Client: Which surface of the target does the binder cover?

Consultant: It covers a strand, the neighboring loops and some short helical stretches of a bacterial PemK/MazF family toxin from a type II toxin-antitoxin system. Nonpolar patches lie there beside arginines and an acidic spot near the C-terminus.

Client: The target sequence is: MAERGDVLRVKRRLGFGSERSGERVVVIQADPLNSALPTTLVVPLDTDPNAAPPSLAVRVSAAEAGAEEDHVAVPTQLQVTLLDRLAAGRVGRLRAGTLARLDEKLRLVLDL

The starting design, a helical minibinder, is: MSGMAYLTYNILGFLEGAKDEDDYLEAALSFAFYIGAARRLEAKGKDVSEELKQLEEAHREAERKLEEARRARS

Computed backbone of the complex, before any changes:
Amino acid sequence: MAERGDVLRVKRRLGFGSERSGERVVVIQADPLNSALPTTLVVPLDTDPNAAPPSLAVRVSAAEAGAEEDHVAVPTQLQVTLLDRLAAGRVGRLRAGTLARLDEKLRLVLDL
Amino acid sequence: MSGMAYLTYNILGFLEGAKDEDDYLEAALSFAFYIGAARRLEAKGKDVSEELKQLEEAHREAERKLEEARRARS
């Protein structure tokens, strides 16, 4: 069951090709909705530090991403995804501080 | 460029990459999410009329494509 702050790999997501198995997203939808809906809200992670504008990028450590490389979260590519398109098994999880920084960038891009 | 304008600009490209029923469903749901976000800003007095126009057009297109894909499967 996906929880807010979990890092999972996607089978296929709009915004990058289906051939990119293992590409990572972070879940940002509230936990009660993750268990109630067939969909969730995700923000993609990218190993290219320039994937997001510097003012909107959020650093995610290799450890948090469950990976060998640091990532950046790209909040401008927030999207709805089907839970069936997320690979089984969480591979990482954002620390509370990292998730808080992502929340601030999401508020900025959504003007909340 | 406002955050909503930048976000709208990025998400509209999802239709260009969409190929199957699930892609169109994800696109339609994502556009609906951003329409809701833009409507909240409009209610606060923000001028998001261009963003709403673009998102609503994209949403109708995604729904049309989704329906076409579902009919082709049945």

How are the variants judged?

Consultant: Every structure and verdict here comes from computation, with no affinity measured. Each round is compared with the working design, the best so far. Substitutions are always in the binder, and the partners a binder residue touches are always the target's.

Client: The first round is p.Phe14Asn, p.Asp23Tyr, p.Ser30Ala and p.Lys46His. Phe14 rests on Gln79, Asp23 pairs with Arg12 and Arg85, Ser30 hydrogen-bonds to Val80's backbone, and Lys46 pairs with Asp111.

Consultant: This is expected to be a far weaker binder. No reliable pose emerges. Giving up salt bridges at both ends of the site may be the cost, but no substitution can be singled out.

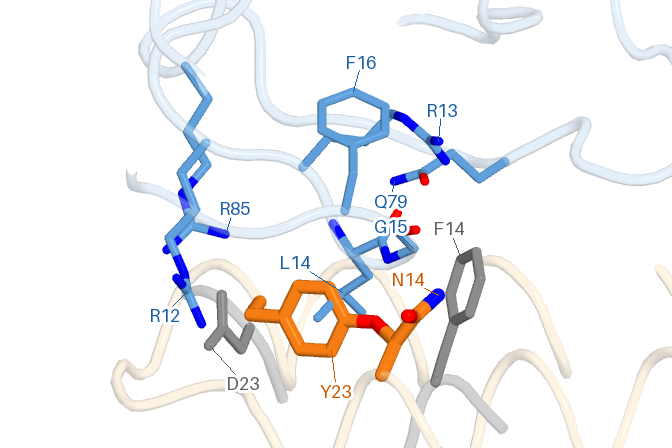
p.Phe14Asn and p.Asp23Tyr overlaid on the earlier pose near target Arg12, Gln79 and Arg85, with old side chains gray, new ones orange and target residues blue. These views use one predicted model apiece and draw its polar contacts as dashes; the text counts only contacts that most of the models share.

Client: What about p.Leu7Met with p.Asp22Gln? Leu7, in the first helix, touches Thr76; Asp22, in the second, touches Leu82 and Arg85.

Consultant: The pair is expected to make a stronger binder and enters the working design. Met7 keeps Thr76 and adds Val109 and Leu110, while Gln22 retains only Leu82. Methionine's flexible reach may suit that nonpolar patch, though the credit is shared.

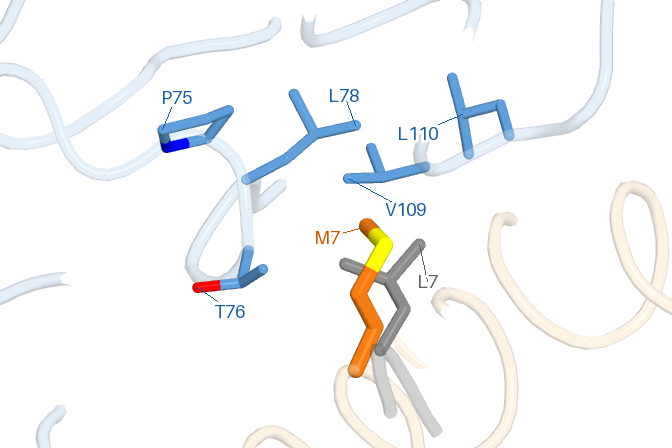
p.Leu7Met beside target Thr76, Val109 and Leu110.

Client: And p.Ala27Leu with p.Ala37Leu? These second-helix alanines graze target Leu14 and Leu110, respectively.

Consultant: Predicted binding is about the same, so neither is kept. Both leucines now pack against those partners, but the extra contact brings no evident benefit.

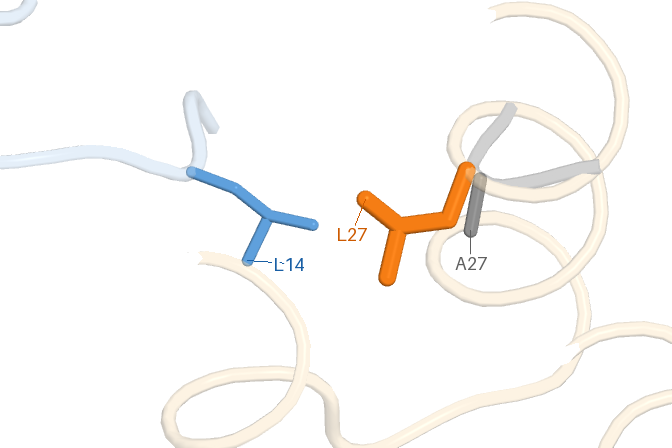
p.Ala27Leu beside target Leu14.

Client: Next come p.Met7Tyr, p.Phe14Leu, p.Lys19Arg and p.Glu26Asp. Met7 sits on its nonpolar patch, Phe14 touches Leu14 and Gln79, and loop residue Lys19 lies near Arg12. Glu26 hydrogen-bonds to Thr81 and Leu82's backbone and pairs with Arg85.

Consultant: A far weaker binder is expected. Tyr7 loses Leu110, the binder's Leu14 shifts to Gly15 and Phe16, and Arg19 meets a like charge in Arg13. Asp26 keeps only the salt bridge, probably being too short to reach the strand.

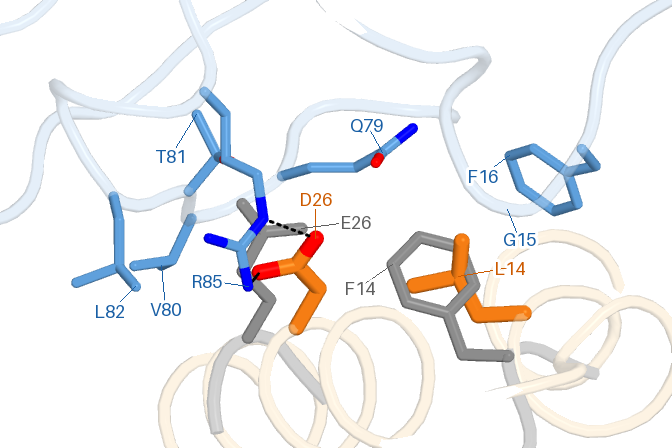
p.Glu26Asp and p.Phe14Leu with target Phe16, Gln79, Thr81 and Arg85.

Client: Suppose p.Glu26Asp comes with p.Gly17Asn, p.Ala18Lys and p.Leu41His? Gly17's backbone bonds to Arg12, Ala18 brushes Arg12 and Leu14, and binder Leu41 touches Asp111.

Consultant: That too is expected to be a far weaker binder, with no dependable pose. The shortened acid is again suspect, as is a lysine near the target's Arg12.

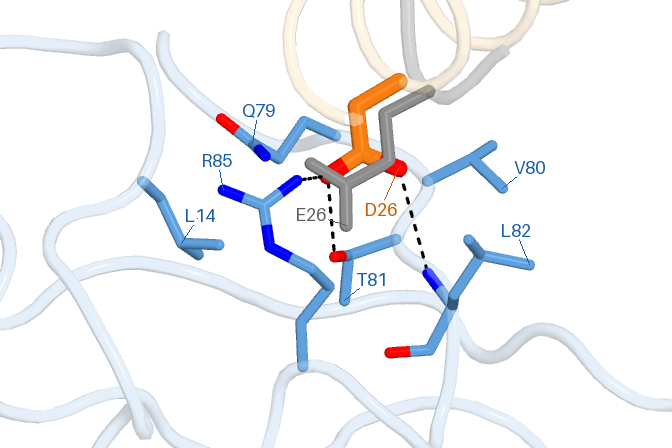
p.Glu26Asp facing target Thr81, Leu82 and Arg85.

Client: What does p.Glu26Gln do alone, given Glu26's hold on Thr81, Leu82 and Arg85?

Consultant: By itself it gives what is expected to be a far weaker binder. The complex cannot be placed with confidence. Glutamine has glutamate's length without its charge, so pairing with the target's Arg85 probably matters.

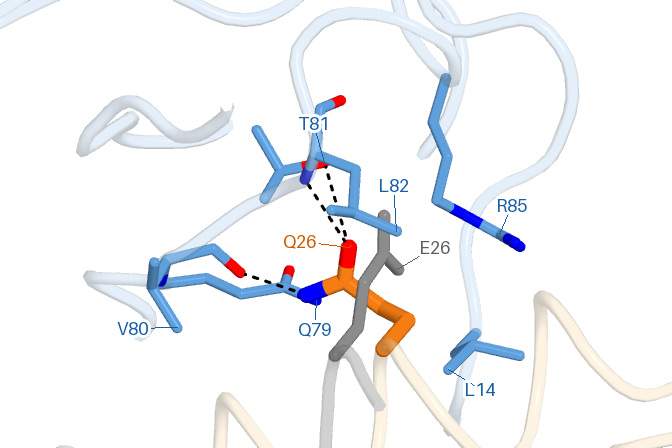
p.Glu26Gln facing target Thr81, Leu82 and Arg85.

Client: How about p.Asn10Leu with p.Phe14Leu, in the first helix? Asn10 touches Phe16, and Phe14 touches Leu14 and Gln79.

Consultant: The variant is expected to be a much weaker binder. Its pose is uncertain, leaving no contacts to explain why.

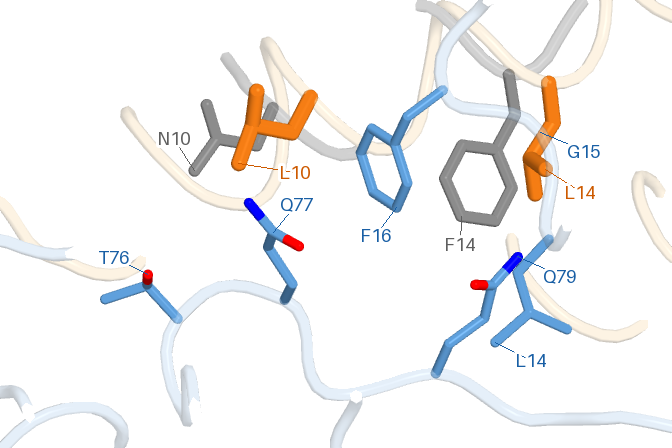
p.Phe14Leu and p.Asn10Leu near target Leu14, Phe16 and Gln79.

Client: Consider p.Asn10Ala, p.Lys19Gln, p.Glu26Tyr and p.Ala37Asp. Asn10 meets Phe16, Lys19 neighbors Arg12, Glu26 grips the strand and Arg85, and Ala37 grazes Leu110.

Consultant: Expect a far weaker binder, without a trustworthy pose. Tyrosine cannot form Glu26's salt bridge, and an aspartate beside the target's nonpolar Leu110 may add a penalty.

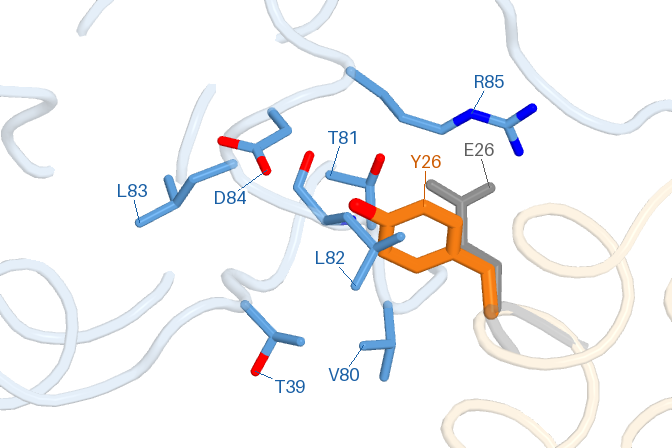
p.Glu26Tyr overlaid on the earlier pose near target Thr81, Leu82 and Arg85.

Client: Then p.Asp20Gln, p.Gln22Trp, p.Leu25Glu and p.Ala27Val? Asp20 pairs with Arg85, Gln22 and Leu25 rest on Leu82, and Ala27 skims Leu14.

Consultant: Together they are expected to yield a far weaker binder. Gln20 hydrogen-bonds to Arg12, Trp22 lies on Arg85, Glu25 stays on Leu82, and Val27 has no lasting partner. The binder's Asp23 also loses its bridge to Arg12, so poorer charge pairing is a plausible cause.

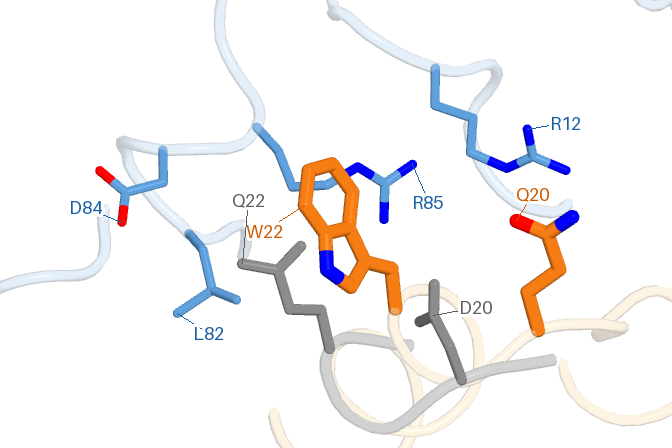
p.Gln22Trp and p.Asp20Gln near target Arg12, Leu82 and Arg85.

Client: What of p.Tyr6Glu, p.Glu26Trp, p.Leu41Glu and p.Lys44Phe? Tyr6 covers Pro53 and Thr76, Glu26 holds the strand and Arg85, binder Leu41 touches Asp111, and Lys44 bonds to Asp111's backbone.

Consultant: The expectation is a far weaker binder, and no convincing pose appears. Tryptophan removes the charge at position 26, while Glu41 might repel the target's Asp111.

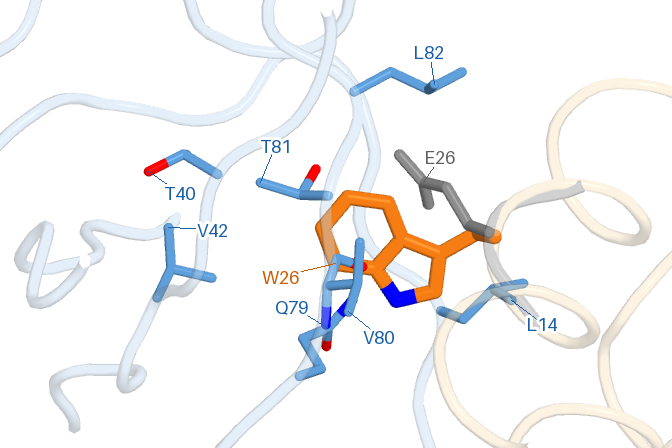
p.Glu26Trp overlaid on the earlier pose near target Val80, Thr81 and Leu82.

Client: And p.Met4Leu alone? Met4, early in the first helix, hardly reaches Val109.

Consultant: Expected binding is essentially unchanged, and Met4 stays. Leucine is just as distant, suggesting a peripheral position.

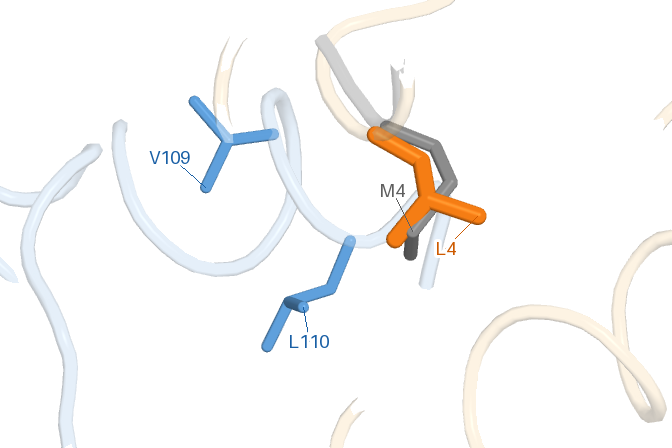
p.Met4Leu near target Val109 and Leu110.

Client: Now p.Met7Ser, p.Tyr9Ile, p.Gln22Asp and p.Glu26Gln. Met7 spans Thr76, Val109 and Leu110, Tyr9 brushes Phe16, Gln22 touches Leu82, and Glu26 bridges to Arg85.

Consultant: This is expected to be a much weaker binder, with an unresolved pose. p.Glu26Gln does that alone, so little can be learned about the others.

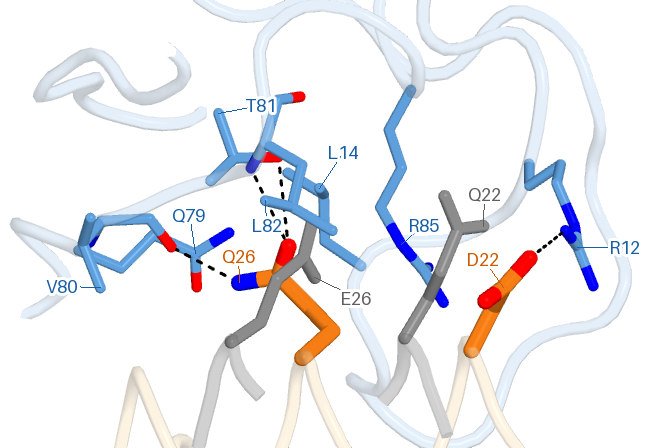
p.Glu26Gln and p.Gln22Asp near target Thr81, Leu82 and Arg85.

Client: What if the same Met7 and Tyr9 undergo p.Met7Ile and p.Tyr9Ala?

Consultant: A weaker binder is expected. Ile7 keeps Thr76 but misses Val109 and Leu110, and Ala9 makes no steady contact. Isoleucine, like the original leucine, seems to lack the reach.

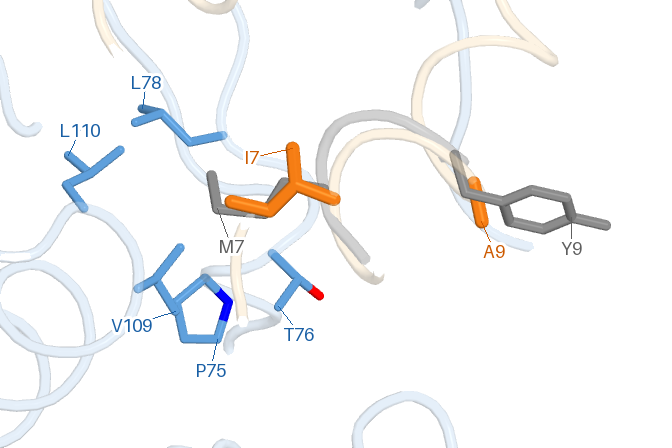
p.Met7Ile and p.Tyr9Ala, with target Thr76, Val109 and Leu110.

Client: How does p.Phe14Asn fare alone? Phe14 lies against target Leu14 and Gln79.

Consultant: It is expected to be a stronger binder and becomes the working design. Asn14 touches only Leu14. Elsewhere, Gln22 gains a hydrogen bond to Arg85, Tyr9 packs on Phe16, and Lys19 no longer crowds Arg12. The benefit may be indirect, since Asn14's own contacts don't explain it.

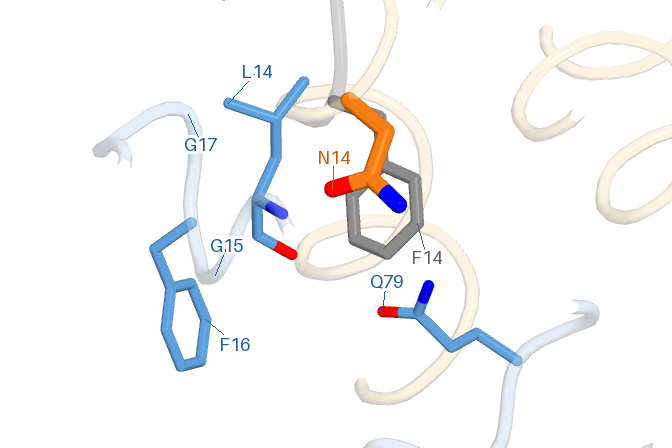
p.Phe14Asn near target Leu14, Phe16 and Gln79.

Client: Take p.Tyr6Met, p.Lys19Glu, p.Ala37Val and p.Leu41Met. Tyr6 touches Thr76, Lys19 is barely in reach of Arg12, Ala37 grazes Leu110, and binder Leu41 meets Asp111.

Consultant: All four are carried forward, as the result is expected to be a stronger binder. Met6 adds Leu56, Glu19 pairs with Arg13, and Val37 and Met41 both pack on Leu110. Asp20 also pairs with Arg12, and Asn14 bonds to Gln79. Better charge matching and nonpolar coverage may both contribute.

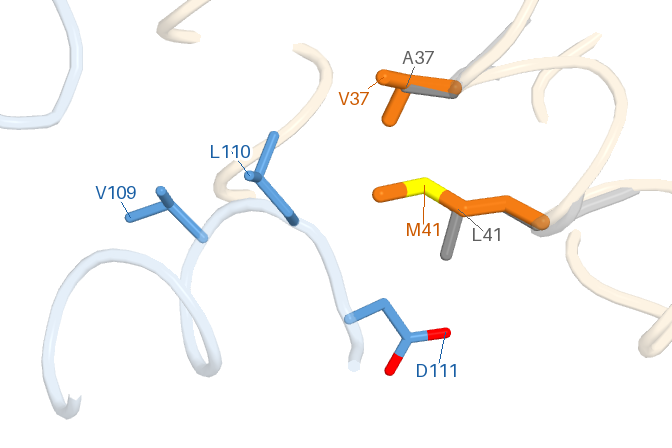
p.Leu41Met and p.Ala37Val beside target Leu110 and Asp111.

Client: What about p.Asn14Phe with p.Leu25Glu? Asn14 touches Gly15 and bonds to Gln79; Leu25 rests on Leu82.

Consultant: Binding is predicted to be much the same, so the working design stands. Phe14 packs on Leu14, Gly15 and Gln79, and Glu25 still touches Leu82. Asparagine's advantage may depend on context, or the two changes may offset each other.

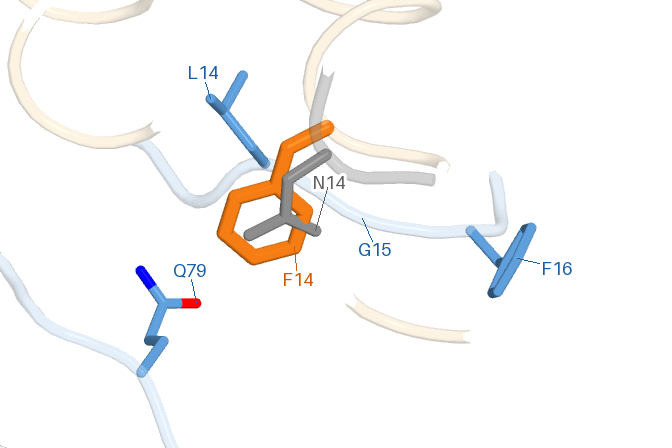
p.Asn14Phe near target Leu14, Gly15 and Gln79.

Client: And p.Glu26Val with p.Lys44Phe? Glu26 holds Thr81, Leu82 and Arg85, while Lys44 forms a hydrogen bond and salt bridge with Asp111.

Consultant: The pair is expected to make a weaker binder. Val26 merely packs on Leu82 and Arg85, and Phe44 finds no stable partner. The lost polar bonds are the likely cost.

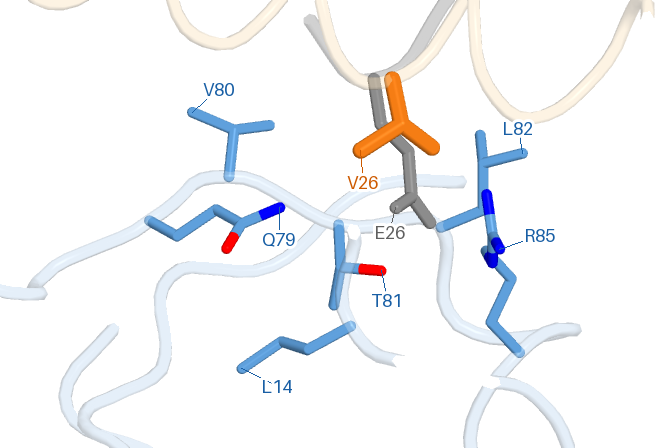
p.Glu26Val facing target Thr81, Leu82 and Arg85.

Client: What happens with p.Glu26Gln, p.Ser30Gly, p.Phe33Trp and p.Tyr34Trp? Besides Glu26's network, Ser30 and Tyr34 bond to the backbone of Val80 and Leu78, respectively, and Phe33 packs on target Leu41, Leu78 and Val80.

Consultant: A far weaker binder is expected. Gln26 hydrogen-bonds to the strand but has no salt bridge. Both tryptophans reach Leu110, yet the backbone bonds from positions 30 and 34 disappear. Added bulk apparently fails to compensate.

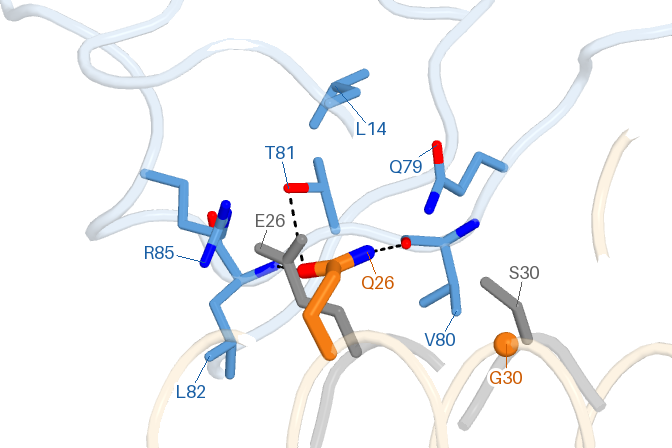
p.Glu26Gln and p.Ser30Gly near target Val80, Thr81 and Arg85.

Client: Which design is best overall?

Consultant: The one carrying p.Tyr6Met, p.Leu7Met, p.Phe14Asn, p.Lys19Glu, p.Asp22Gln, p.Ala37Val and p.Leu41Met. It is expected to be a far stronger binder than the start, with a confidently modelled interface.

Its sequence is: MSGMAMMTYNILGNLEGAEDEQDYLEAALSFAFYIGVARRMEAKGKDVSEELKQLEEAHREAERKLEEARRARS

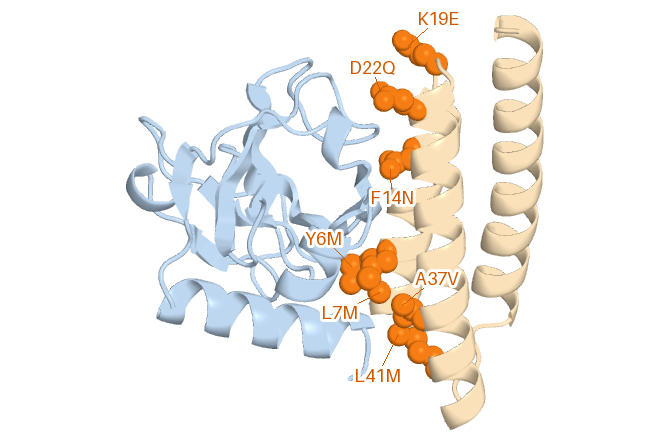
The final complex, with the target pale blue, the binder pale orange and side chains that differ from the start as orange spheres.

Client: So what does this target want from a binder?

Consultant: The predictions favor glutamate at binder position 26, long enough to bond to Thr81 and Leu82's backbone and charged to pair with Arg85. Ser30 and Tyr34 add bonds to the target's backbone, with Phe33 packing alongside, though none is tested alone.

They also favor acids at binder positions 19, 20 and 23 facing Arg12, Arg13 and Arg85, and lysines at 44 and 46 facing Asp111. Methionines at 6, 7 and 41, with valine at 37, cover Leu56, Thr76, Val109 and Leu110. That support comes from combined substitutions, whereas asparagine at 14 helps alone in one setting.

They argue against replacing Glu26, shortening Met7, or trading salt bridges and backbone hydrogen bonds for bulk.